# Tuning a nanobody against a 4-oxalocrotonate tautomerase family enzyme

The target is an enzyme of the 4-oxalocrotonate tautomerase family. The site is a helical surface that mixes charged, polar and hydrophobic side chains, and the binder is a 123-residue nanobody. Every structure and outcome here is computed, with no binding measurements behind it.

Target sequence: MPHIVVHVSGQSDPATNRRIVDSVAQLTQSVLGKKLPVIAITLQHIPHDLWFIGGQPLSELGKNAFHLDISVTDETNTKAEKARFIREIYASFQQILGELHECSYVHVIDARAAAYGYGGATQEYRHQKAGL

Starting nanobody: EVQLVESGGGLVQPGGSLRLSCAASGFDISSYFMSWVRQAPGKGLEWIGVIYLFGSTEYNPSLKSLVTISRDNSKNTLYLQMNSLRAEDTATYYCARHLIGSAAYDPGGFDIWGQGTTVTVSS

Predicted starting complex, target first:
């Protein structure tokens, strides 16, 4: 159910990409309770000289960075779960990338069930079909 | 209770093949990174490889031509296939579960270990 967009600084590397995807999926399941088969993740790599924090490129700061946007159906996760997810995603990227700039963002986006869906069905429809 | 139990060890001739099993209970192996690790007599631990959540694998470069990690989620079981075995492959083989959020391959990155199964390669 979650749609996840990840921007990562630097060049694409198949082994690193695998670690990112699997770590993000694991935390999405373990912390937010989402089902692995429907976790959709896209990665985009942005060169260090094109990523600016405080007006300076990462290439000059000597840092790595990421941005992660995750859309979840509203009212399906608590504040505590979101806070834990934000913390653990950041820690995971620090382990994977190293030299992580603290201005690496995790945005948990609450989506209205009637305005969010996959496979041509809204999350509202899926909720009602499950008798919840 | 969370448990890992390795099996399939034994005596094998040089050039032979062997498949080790690791039966997990108390948790779903498809929800964790899982590794194989070995320890030769009198030596330190050597990481063999990992299987990730979606079934992709990564191996220790020195071993990757000799080993294949797989799993059967319906049996909650992890496997290590070893081919072209040599005397230096004599070791105790462990399966290990990674800590949530950890891709580390050292012992500090694992929270559950099996008891180990011994493989002896001898002519």

Numbering is sequential along each chain and follows no antibody scheme. Each variant is made from, and compared with, the best design so far, called the template.

## I100H

Can histidine replace an isoleucine in CDR3? I100H ranks far worse and is dropped. I100 rests against the target's Q26 and S30, whereas the variant cannot be placed reliably on the target. A rigid, polar ring may fit this spot poorly.

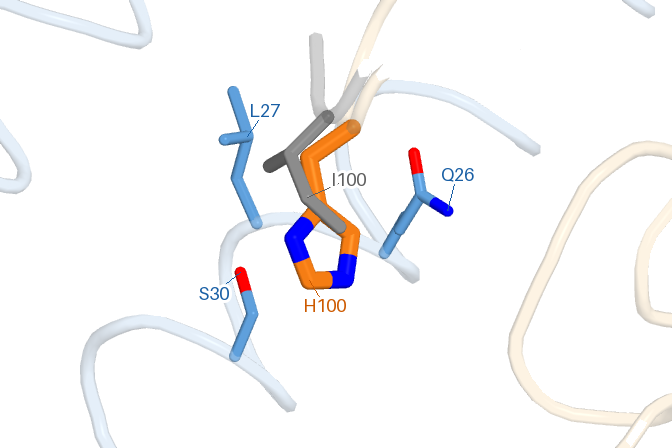
I100H is shown with the old side chain in gray, the new one in orange, and target residues Q26, L27 and S30 in blue. These views use one predicted model apiece and draw its polar contacts as dashes; the description keeps to bonds found in a majority of the models.

## A103F

What happens when a CDR3 alanine gains an aromatic ring? A103F ranks better and becomes the template. Alanine offers only a backbone hydrogen bond to the target's Q95. Phenylalanine keeps it and lies against target R19, S23, Q95 and I96, probably covering nonpolar surface that a methyl group cannot reach. Elsewhere, binder F33 picks up target Q26, and binder G101 adds a backbone hydrogen bond to target Q95.

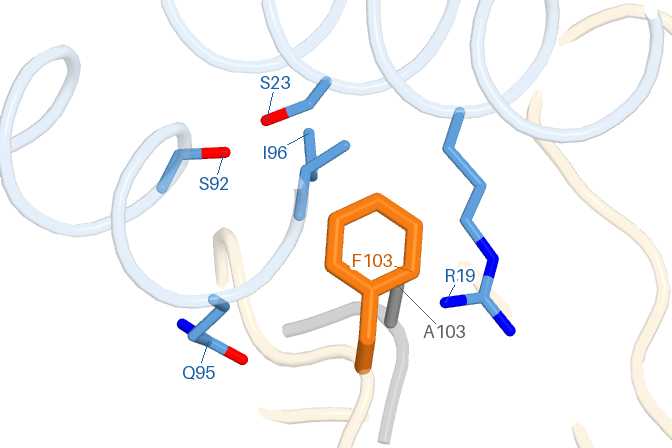
A103F appears among target residues R19, S23, S92, Q95 and I96.

## F33Y, F103Y and G108D

How does F33Y in CDR1 fare alongside F103Y and G108D in CDR3? The combination ranks far worse, so the template stays. Both phenylalanines press against the target, G108 has no lasting contact, and the variant yields no trustworthy pose. Burying new hydroxyls could be costly, as could losing a flexible glycine, but no single mutation can be blamed.

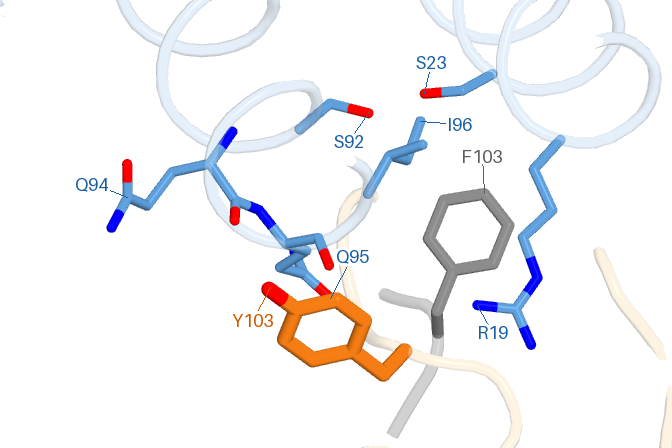
F103Y, laid onto the template's pose, is drawn with target R19, S23, Q95 and I96.

## F33W

Is there room for tryptophan at position 33? F33W ranks about the same, and phenylalanine is kept. Either ring covers the target's D22, S23 and Q26, so the added bulk finds no new partner. Binder S56 also loses its packing against target R18.

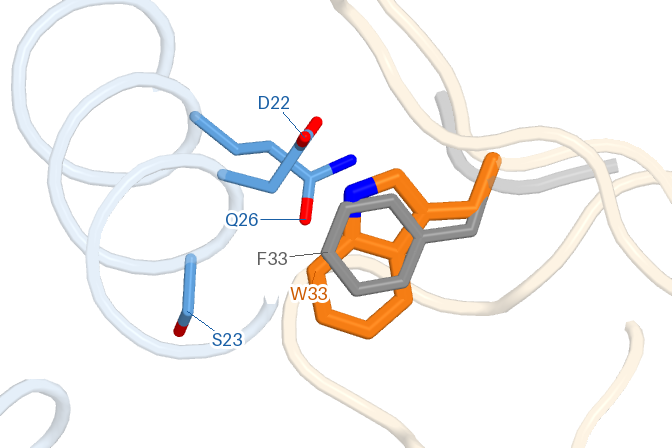
F33W is shown beside target D22, S23 and Q26.

## S31T

Does an extra methyl group matter in CDR1? S31T leaves the ranking essentially unchanged and is not adopted. Serine's hydrogen bond to target Q29 disappears, while the backbone hydrogen bond to target Q26 survives. The bond to Q29 therefore seems to contribute little.

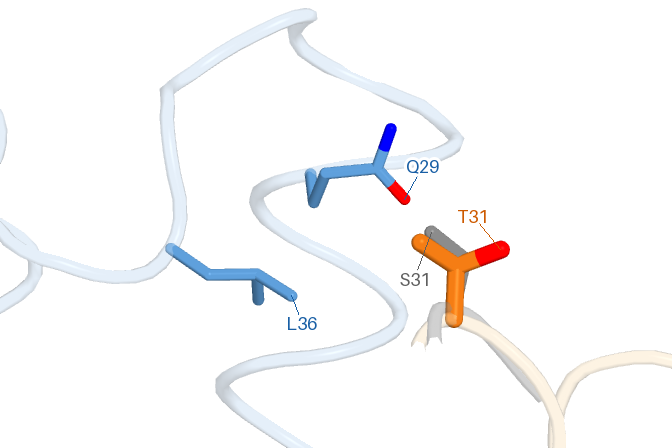
S31T appears with target Q29 and L36.

## S30V, S56Q and S102H

What if one serine in each CDR changes? Together, S30V, S56Q and S102H rank worse and are set aside. Before and after, binder position 30 grazes target L36, position 56 leans on target R18, and position 102 brushes target Q95. These contacts do not explain the decline.

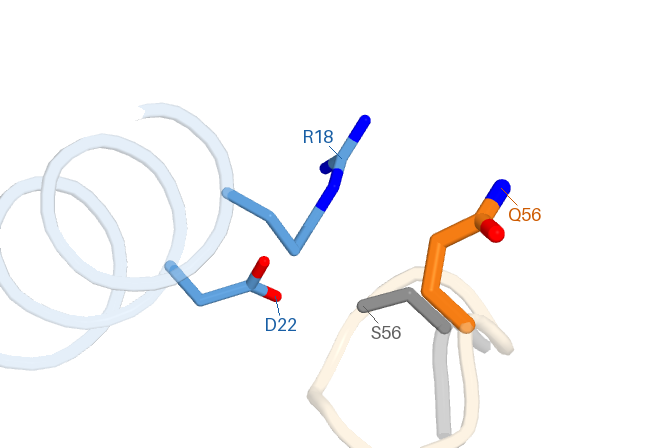
S56Q is drawn with target R18 and D22.

## F54Y

What does a hydroxyl do for the CDR2 phenylalanine? F54Y ranks about level with the template, which keeps F54. Here phenylalanine touches target A25. Tyrosine also reaches target V21 and L36, makes a backbone hydrogen bond to D22, and bonds to the backbone of L36. The cost of stripping water from the hydroxyl may offset these additions.

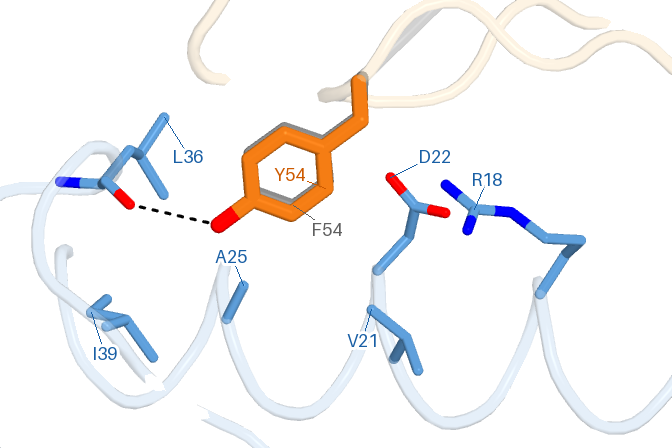
F54Y is shown among target V21, D22, A25 and L36.

## S31M, I100P and Y105E

How does S31M in CDR1 combine with I100P and Y105E in CDR3? This variant ranks better, and all three mutations enter the template. M31 keeps the backbone hydrogen bond to target Q26 and trades serine's bond to Q29 for hydrophobic contact with target L36. P100 only skims the target where isoleucine packed against Q26. At position 105, neither the template's tyrosine nor the new glutamate holds a steady contact.

Nearby, a backbone hydrogen bond from binder G101 moves from target Q95 to S92, and binder F103 stops packing against Q95. With so much changing together, the source of the gain is unclear.

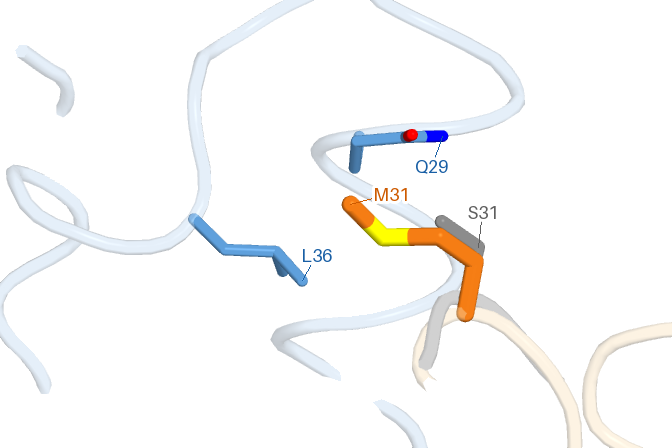
S31M is pictured with target Q29 and L36.

## P100I

What if isoleucine returns to position 100? The ranking hardly moves with P100I, so proline stays. Isoleucine turns glancing contacts with target Q26 and S30 into packing, and binder G101 switches its bond from target S92 back to Q95. The two arrangements look comparable, suggesting that proline alone does not account for the previous gain.

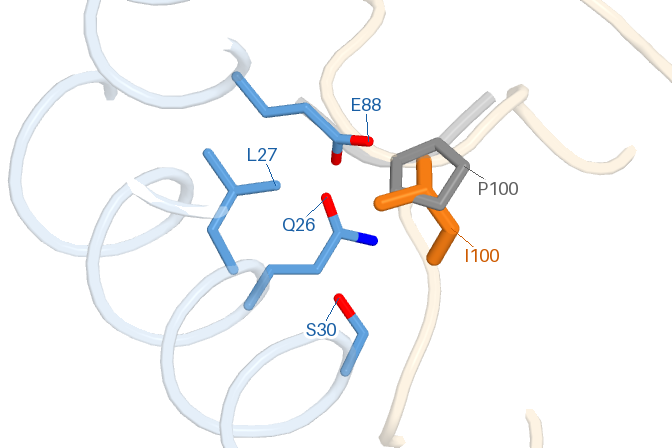
P100I appears beside target Q26, L27, S30 and E88.

## Y52L

Can leucine stand in for a CDR2 tyrosine? With Y52L the design ranks better, and the mutation is carried forward. In the template, tyrosine contacts target D22, while leucine meets both D22 and R19. Its binder neighbor L53 also gains packing against target D22 and A25. The smaller, branched side chain may let the loop settle more snugly on the helix.

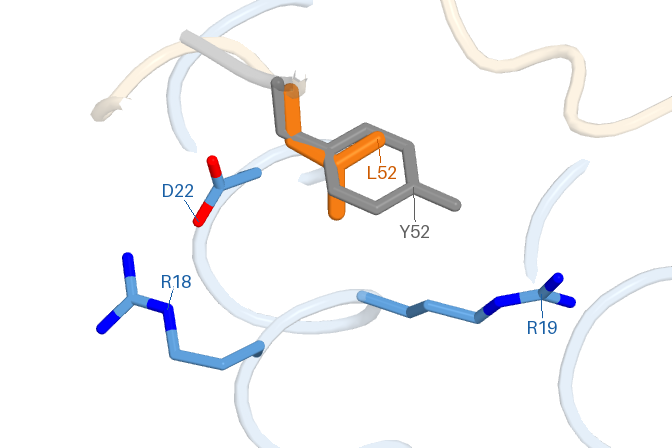
Y52L is shown with target R18, R19 and D22.

## G101N

What comes of giving G101 in CDR3 a side chain? G101N ranks far worse, and glycine remains. Glycine bonds through its backbone to target Q26 and S92. Asparagine forms hydrogen bonds with target S23, Q26, E88, S92 and Q95 and presses against L27 and S92. Binder F54 and F103 gain contacts too, though F33 loses target S23.

The richer network does not explain the result. One possibility is that fitting an amide between the helices strains a loop that relies on glycine's small size and flexibility.

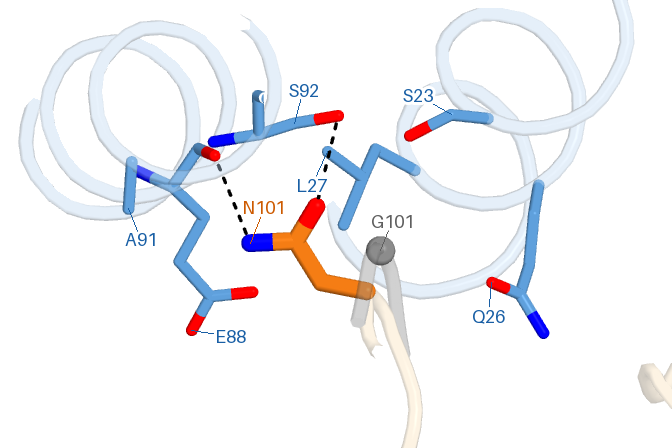
G101N is drawn among target S23, Q26, L27, E88 and S92.

## F33T

How does a small polar residue do at position 33? F33T ranks far worse and is discarded. Phenylalanine sits against target D22 and S23, whereas threonine scarcely reaches D22 and Q26. Packing against target R18 passes from binder S56 to L52, and binder F54 gains target V21, but these shifts apparently cannot replace the ring's broad face.

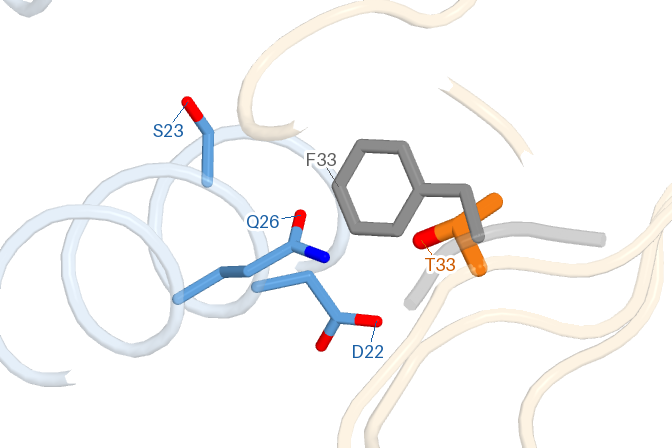
F33T appears with target D22, S23 and Q26.

## M31N, S102F and G108D

What does M31N in CDR1 do together with S102F and G108D in CDR3? The trio ranks worse, leaving the template as it is. N31 retains the backbone hydrogen bond to target Q26 but gives up methionine's packing against Q29 and L36. F102 meets target Q95 more fully than serine does, and position 108 still has no stable partner. Lost packing or an altered CDR3 shape could be responsible, but the effects cannot be separated.

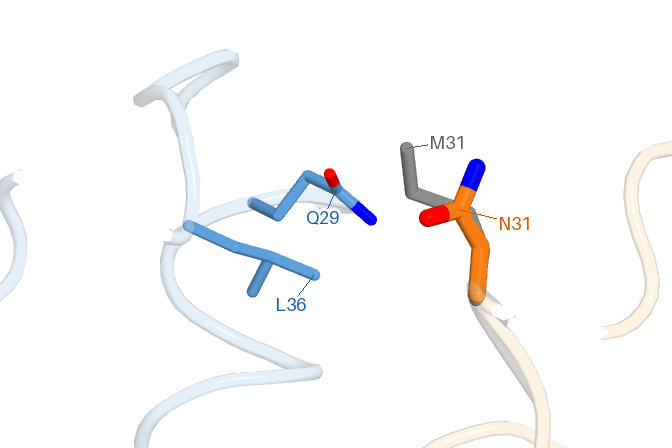
M31N is shown beside target Q29 and L36.

## Y32H

Does it matter which ring occupies position 32 in CDR1? Y32H ranks much the same and is not kept. Both tyrosine and histidine only brush target Q26, so there is probably little interaction to gain or lose.

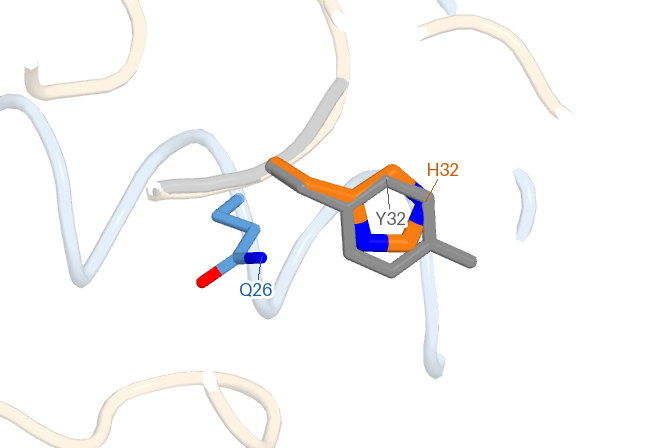
Y32H is pictured with target Q26.

## M31T

How does threonine compare with methionine at position 31? M31T ranks roughly even, and methionine stays. Threonine preserves the backbone hydrogen bond to target Q26 and the packing against Q29, but misses L36. Methionine's longer reach thus appears dispensable.

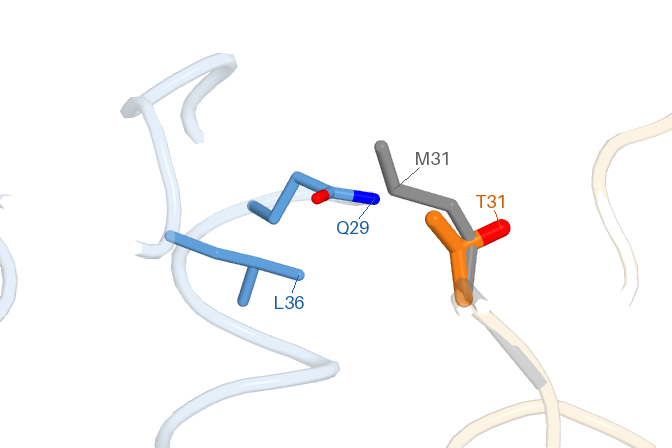
M31T is drawn with target Q29 and L36.

## The design with S31M, Y52L, I100P, A103F and Y105E

The best design overall carries these five mutations. It ranks far better than the start, and its interface is predicted with confidence.

Final nanobody: EVQLVESGGGLVQPGGSLRLSCAASGFDISMYFMSWVRQAPGKGLEWIGVILLFGSTEYNPSLKSLVTISRDNSKNTLYLQMNSLRAEDTATYYCARHLPGSFAEDPGGFDIWGQGTTVTVSS

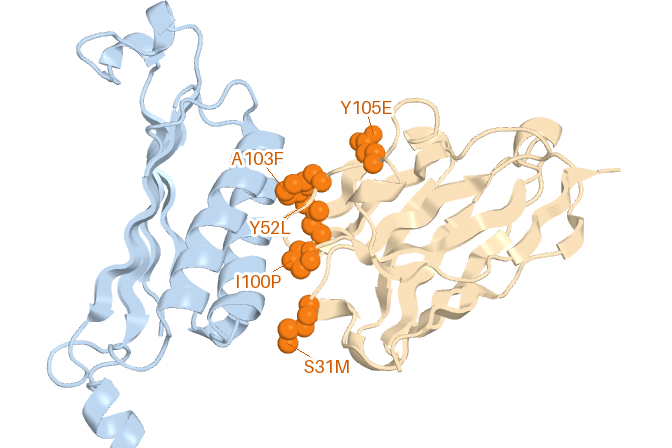
The whole complex shows the target in pale blue, the binder in pale orange, and side chains that differ from the start as orange spheres.

## What this target wants from a binder

The predictions favor hydrophobic side chains laid along the target helix that carries R19, D22, S23 and Q26. On the binder, that means phenylalanine over alanine at 103, leucine over tyrosine at 52, and a large ring at 33, where phenylalanine and tryptophan do similarly well.

Polar contacts surround this packing in the model. The backbones of binder L53 and F54 bond to target D22, those of M31 and G101 to target Q26, and that of F103 to target Q95. Binder S56 bonds to target R18, and E58 forms a salt bridge with target R19, though neither is tested alone.

There is latitude for serine, threonine or methionine at binder position 31, tyrosine or histidine at 32, phenylalanine or tyrosine at 54, and isoleucine or proline at 100. The predictions argue against histidine at 100, threonine at 33, and asparagine in place of G101. G108D and the tyrosines at 33 and 103 deserve caution, although they appear only in combinations. Extra contacts alone are a poor guide to predicted binding on this surface.